# Mutating a minibinder against a Paracoccus DUF306 protein

The binder covered a patch of a DUF306 domain-containing protein from Paracoccus, made up of an exposed strand edge, the neighbouring face of the sheet, and adjoining loops and a helix. It was a 67-residue minibinder that laid its own strand along that edge and a helix across the sheet. All structures and effects on binding described here were computed, not measured, and may be mistaken.

Target sequence: MRLPVPLGLILPLLAACAPTGPAVPGGPEAWRVLSVGEARPPQGTSPVIRFEPGGRVSGTGACNGFFGPGQITPPVRIGPLGATLMACAPAAMEFDALLHAALGRVDGAAPQPGGQLDLTAAGRPVVRLGSAPAP

Starting binder: QPPLKFKIVGTDDNSPESLVEVLKSYGLVDDEIKSEEEKRELYEYLVEKYGTSDKNEIFNLFIEENQ

Predicted starting complex, target first:
């Protein structure tokens, strides 16, 4: 006749508060660009990519900055990008052209040992990323 | 014919809608513009406004106007 009232304490469900949503890089997480295909950044350059909340990407190539839509959670997609047009040494501008083209082809992301991340196109690595040094 | 300060890169898609995607990521265009028809309508408005169909020229003019 009476419904049993649970007399236990209402305990907070601690596991229910664990975020399972985006592993939002707490603020922009910078990734060093280690290579585009077999090409390495020219000496004296430090290209970086940041993946921001809301599906945005920004970064600096060997020469020019860039920004646009992008995410490395499924569906993995980067671009189209807006990029600055500064003149630099030809090797730096050539590296940026390779980087932009490779980013536009990315359809996957594969974590690697040592905190590295491969951006892939049809399962092939096209951009290899390393964790950025702490400032 | 001023020099461009920016260009659109990182796409095999030459569609006019790629300009709108870049503008959305910059925060200057409403994220609620989602359908391809809406994007095309905005692009065509910008073509008329600036008198050019060149995506890079439009991009530079839009950024300069909305700084």
């Amino acid at each position: 006749m009476r419904l049993p009232v649970p007399l236990g304490l209402i305990l907070p469900l601690l596991a229910a508060c664990a975020p399972t949503g985006p592993a939002v890089p707490g603020g922009p997480e910078a990734w060093r660009v280690l290579s585009v295909g077999e090409a390495r950044p020219p000496q004296g350059t430090s290209p970086v990519i940041r993946f921001e909340p809301g599906g945005r990407v920004s970064g600096t190539g060997a020469c020019n900055g860039f920004f646009g839509p992008g995410q490395i959670t499924p569906p993995v997609r980067i671009g189209p990008l807006g990029a600055t047009l500064m003149a630099c040494a030809p090797a730096a501008m050539e590296f940026d052209a390779l980087l932009h083209a490779a980013l536009g082809r990315v359809d996957g992301a594969a974590p690697q040992p040592g905190g590295q991340l491969d951006l892939t196109a049809a399962g092939r690595p096209v951009v290899r990323l390393g964790s950025a040094p702490a400032p | 014919q001023p020099p461009l300060k920016f260009k659109i890169v990182g796409t095999d898609d030459n569609s006019p809608e790629s300009l709108v995607e870049v503008l959305k990521s910059y925060g200057l265009v409403d994220d609620e513009i989602k359908s391809e028809e809406e994007k095309r309508e905005l692009y065509e408005y910008l073509v008329e406004k600036y008198g050019t169909s060149d995506k890079n020229e439009i991009f530079n003019l839009f950024i300069e106007e909305n700084q």

Each mutant was made from the best design so far, the current lead, and compared with it. All mutations were in the binder.

## 1. V9A

V9, in the binder's strand, hydrogen-bonded backbone to backbone with target L81 and lay against L81, A83 and H100. Shortening it to alanine ranked worse, and the mutant could not be placed reliably on the target. Alanine has less hydrophobic surface and a weaker preference for strands, so it probably supported the pairing poorly. The starting design remained the current lead.

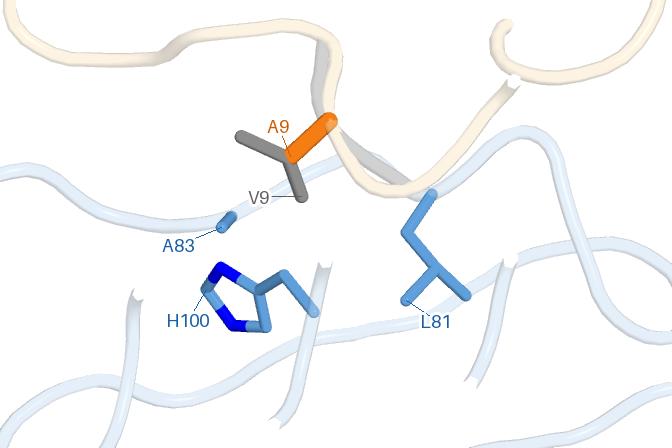
V9A with target L81, A83 and H100; in the close-ups the old side chain is gray, the new one orange and target residues blue. The close-ups each come from a single predicted structure, whose polar contacts are dashed; only those that persist from model to model count as bonds in the text.

## 2. T11R

T11, in the loop after the strand, touched only target P80. With arginine there, predicted affinity increased, and the mutant became the current lead. R11 extended along target R77, G79, P80 and G104 and hydrogen-bonded to the backbone of I78 and G104, while binder V9 lost touch with A83. A guanidinium group is well suited to backbone carbonyls, and those bonds apparently outweighed the nearby positive charge of R77.

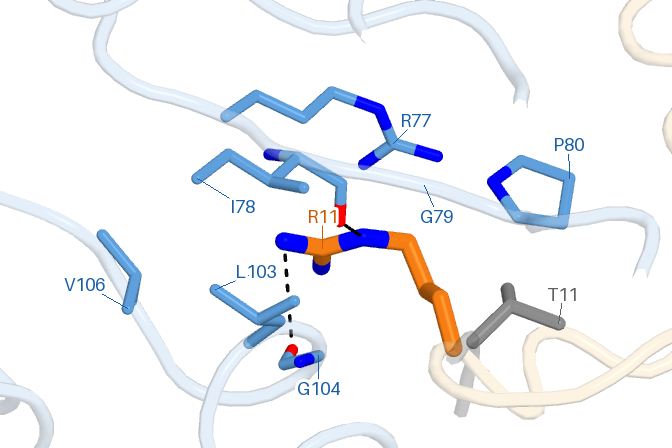
T11R with target R77 to P80, L103, G104 and V106, the old binder superimposed on the new pose.

## 3. V9L

In the current lead, V9 kept its backbone bond to target L81 and its contacts with L81 and H100. Leucine ranked about the same and was not kept. It preserved the bond, but its side chain met A83 and H100. Binder R11 left P80 and bonded to the V106 backbone, and binder D12 formed a salt bridge with target R77. The position seemed to accept either medium-sized aliphatic residue.

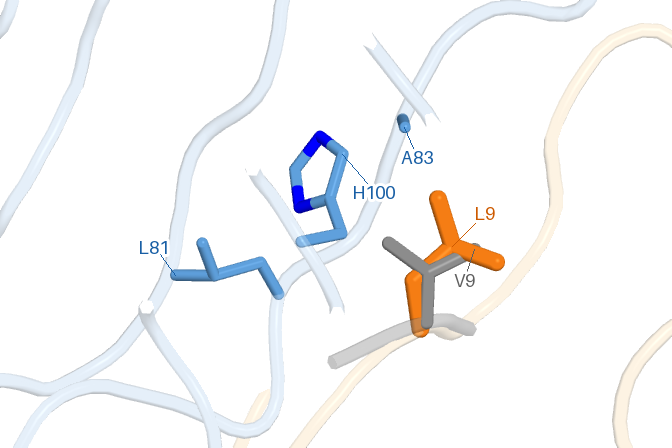
V9L with target L81, A83 and H100.

## 4. R11Q

Glutamine replaced the arginine that lay along target R77, G79, P80 and G104 and bonded to the I78 and G104 backbone. The calculation disfavored it, so R11 stayed. Q11 retained the I78 bond and the P80 contact, and binder V9 regained A83, but the hold on G104 was gone. The shorter, neutral amide probably could not bridge the target's loop and helix.

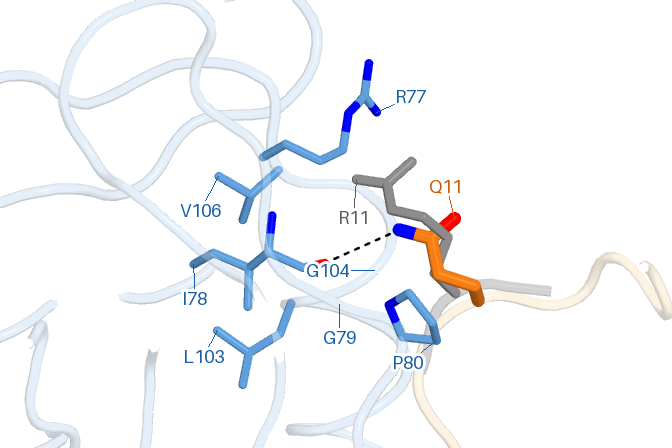
R11Q with target R77 to P80, L103, G104 and V106.

## 5. F59A

F59, in the binder's third helix, rested against target F67 and G82. The alanine mutant ranked far worse and was discarded. No dependable pose emerged for it. A glycine leaves room on a sheet that a flat ring can fill, so removing the ring likely opened a gap, and may also have loosened the binder's own core.

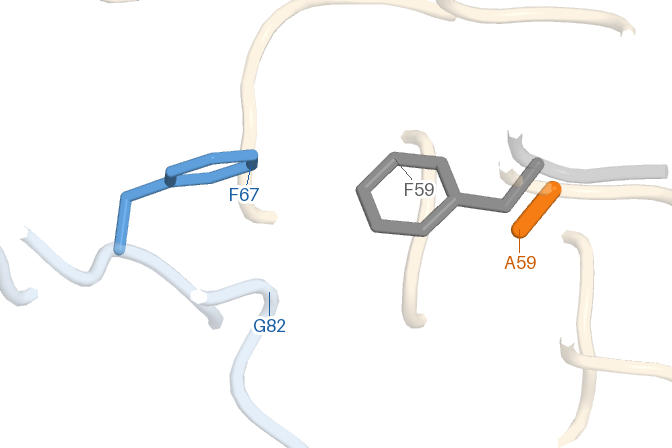
F59A with target F67 and G82, the mutant superimposed on the earlier design's pose.

## 6. Y45F

Y45, in the second helix, touched L3 near the target's N-terminus. Removing its hydroxyl left predicted affinity essentially unchanged, and the tyrosine was retained. F45 had no persistent contact with the target, suggesting that the L3 contact had contributed little.

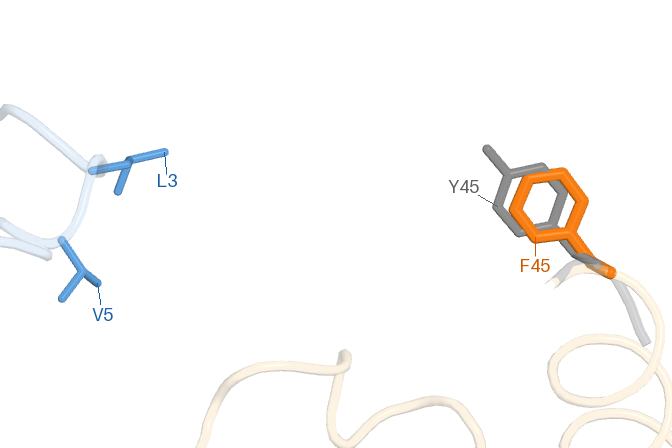
Y45F with target L3 and V5.

## 7. F59W

Here the phenylalanine lying against target F67 and G82 was enlarged to tryptophan. Predicted affinity decreased, and the current lead stood. W59 still met F67 but no longer G82. Elsewhere, binder F6 picked up A83, and R11 exchanged its P80 contact for a bond to the V106 backbone. Taken with the alanine result, this suggested a space that fitted a phenyl ring better than something smaller or larger.

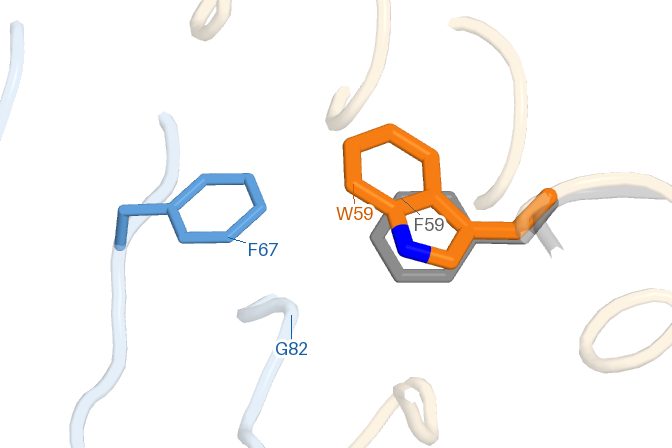
F59W with target F67 and G82.

## 8. K5R

K5, just before the binder's strand, made a backbone-to-backbone hydrogen bond with target L85. The calculation was indifferent to arginine, so lysine stayed. R5 only grazed A83, T84 and L85, without that bond. This end of the pairing may tolerate some fraying.

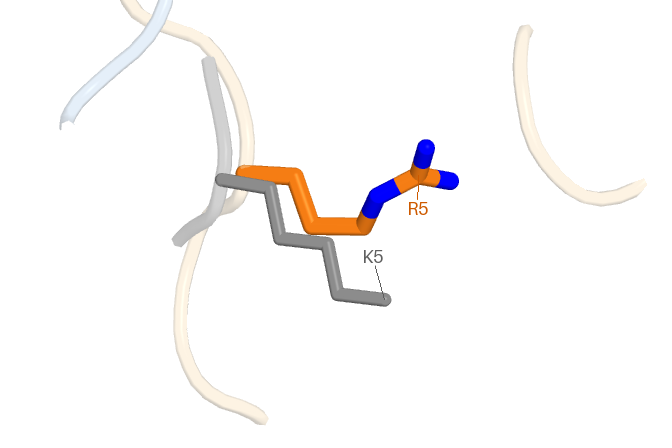
K5R, with no target residue near enough to be drawn.

## 9. F62R

F62, in the third helix, had no lasting contact with the target. Arginine in its place was strongly disfavored by the calculation and was dropped. The complex no longer had a trustworthy arrangement. Target contacts did not explain this; possibly the ring belonged to the binder's hydrophobic core, where a charge would be costly.

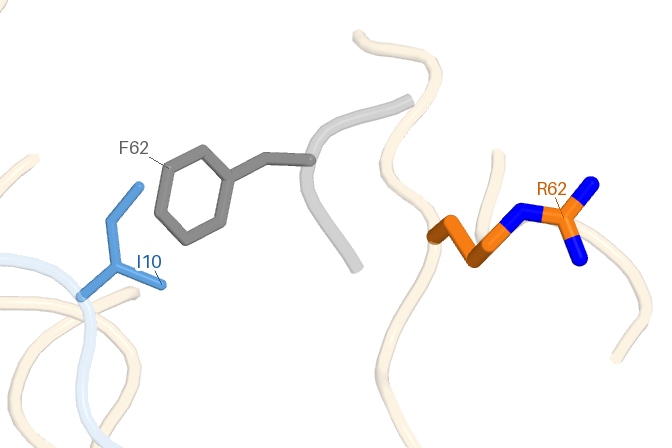
F62R with target I10, the mutant superimposed on the earlier design's pose.

## 10. E41Q

E41, in the second helix, did not consistently touch the target. Neutralizing it to glutamine made no real difference to the ranking, and the mutation was not adopted. Q41 was equally uninvolved, so charge here seemed unimportant.

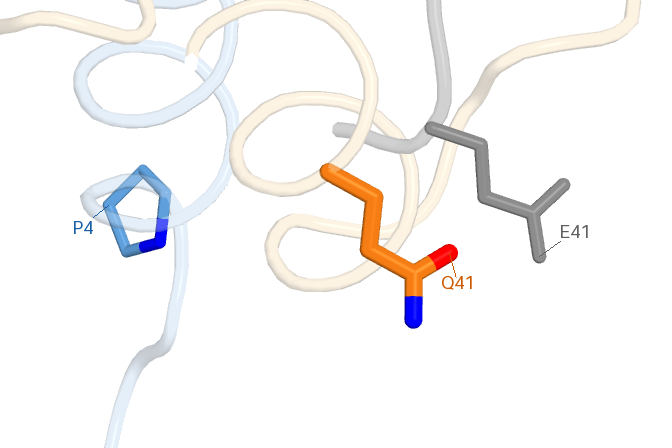
E41Q with target P4.

## 11. I8V

I8, in the binder's strand, only brushed target P80 and L81. Trimming it to valine ranked better and gave a new current lead. V8 was just as marginal a contact, but its neighbours shifted: V9 regained A83, R11 left P80 and bonded to the V106 backbone, and D12 formed a salt bridge with target R77. The smaller residue may have let the strand settle. However, V9L had produced similar shifts without benefit, so the cause remained uncertain.

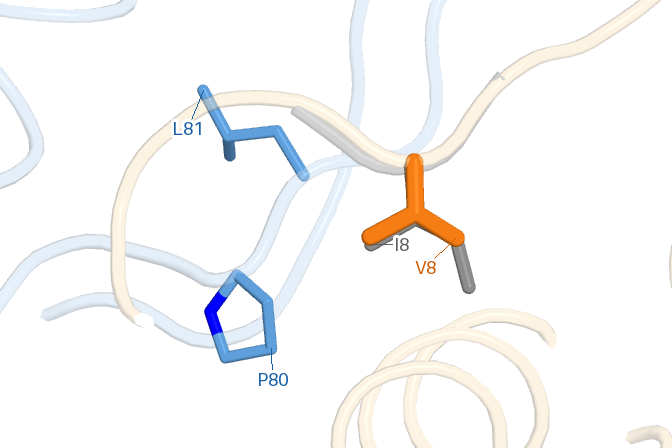
I8V with target P80 and L81.

## 12. R11K

R11 now lay against target R77, G79 and G104 and bonded to the backbone of I78, G104 and V106. Lysine, despite having the same charge, ranked worse, and arginine was kept. K11 still touched G79 and G104, but the hydrogen bonds disappeared, as did the salt bridge between binder D12 and target R77. Since threonine and glutamine also fell short, the advantage probably lay in arginine's reach and broad array of donors.

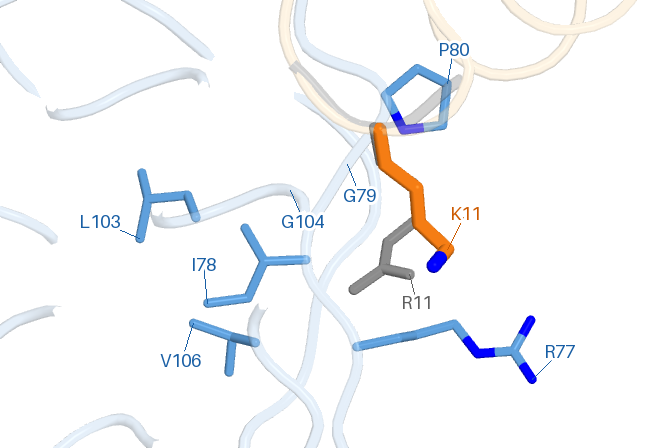
R11K with target R77 to P80, L103, G104 and V106.

## 13. S35T

S35 sat in a binder loop with no regular target contact. Threonine ranked level with it and was not carried forward. T35 also stayed off the target, leaving its extra methyl group with no evident role.

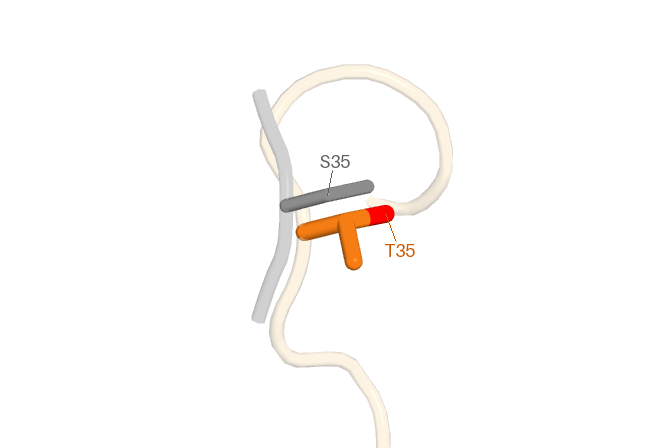
S35T, with no target residue near enough to be drawn.

## 14. D13E

D13, in the loop carrying R11 and D12, made no sustained contact with the target. Lengthening it to glutamate was favored by the calculation, and this mutant took over as the current lead. E13 did not engage the target either, so the contacts offered no explanation. An effect on the loop's conformation was one possibility.

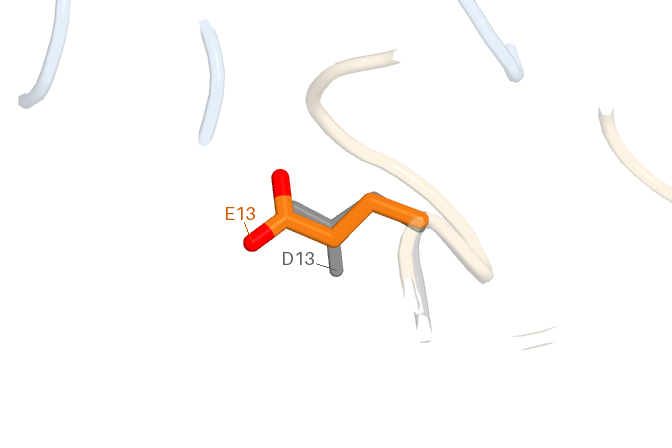
D13E, with no target residue near enough to be drawn.

## 15. F6E

F6, in the binder's strand, leaned on target T84. Predicted affinity fell sharply with glutamate, and the mutation was rejected. The binder's position on the target became uncertain. Replacing a strand-favoring aromatic residue with a carboxylate likely removed hydrophobic cover and unsettled the paired strands.

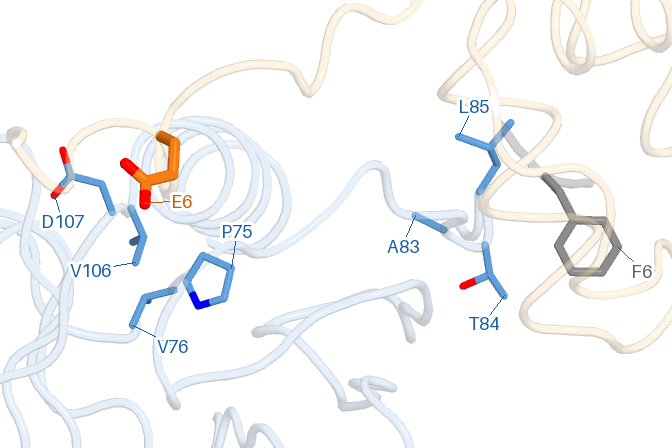
F6E with target P75, V76, A83, T84, L85, V106 and D107, the mutant superimposed on the earlier design's pose.

## 16. Y26A

Y26, in the first helix, lay against target F67. Cutting it back to alanine increased predicted affinity, and the mutation was kept. A26 still touched F67, so that contact did not need a ring. Alanine suits a helix well and may have relieved crowding against the sheet.

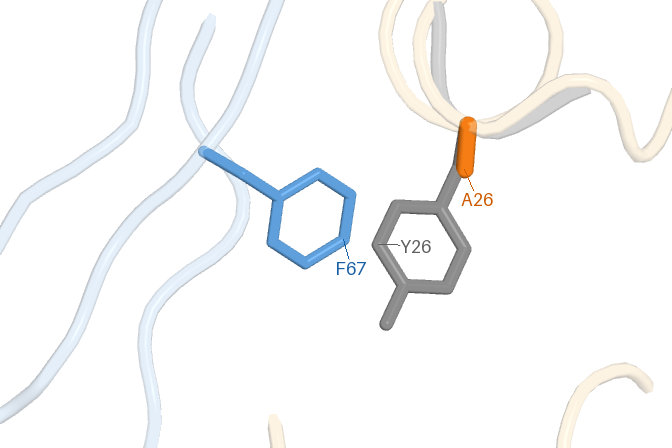
Y26A with target F67.

## The final design

The best design carried I8V, T11R, D13E and Y26A. It ranked far better than the start, and its interface was predicted with confidence.

Final binder: QPPLKFKVVGRDENSPESLVEVLKSAGLVDDEIKSEEEKRELYEYLVEKYGTSDKNEIFNLFIEENQ

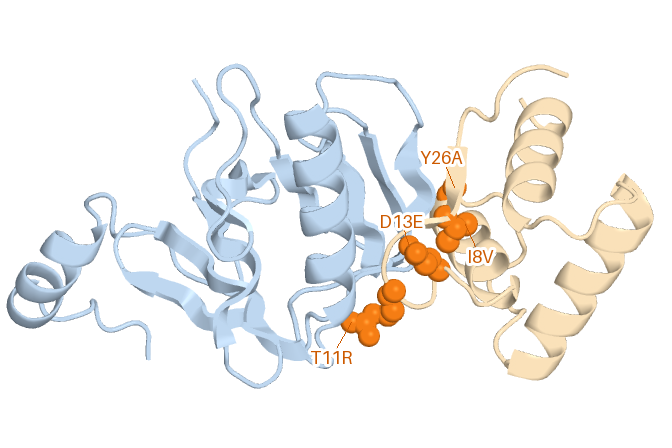
The final complex, with the target pale blue, the binder pale orange and side chains that differ from the start as orange spheres.

## What this target wants from a binder

The predictions favored a strand paired with the target's edge, with binder K5, K7 and V9 bonded through their backbones to L85, A83 and L81. Along it, they preferred phenylalanine to glutamate at position 6, valine to isoleucine at 8, and valine or leucine to alanine at 9, facing target H100.

At position 11 they favored arginine, which reached the backbone of target I78, G104 and V106 while binder D12 paired with target R77. Threonine, glutamine and lysine were all poorer substitutes. Glutamate was preferred at 13 for reasons that remained unclear.

On the sheet, the first helix covered target P80 with S18, E21 and V22, and met R56, G68 and P69 with S25, although none of these positions was varied. Side-chain size mattered near target F67 and G82, where the calculation favored alanine over tyrosine at 26 and phenylalanine over both alanine and tryptophan at 59. It also argued against replacing binder F62 with arginine, even though that ring made no lasting contact with the target.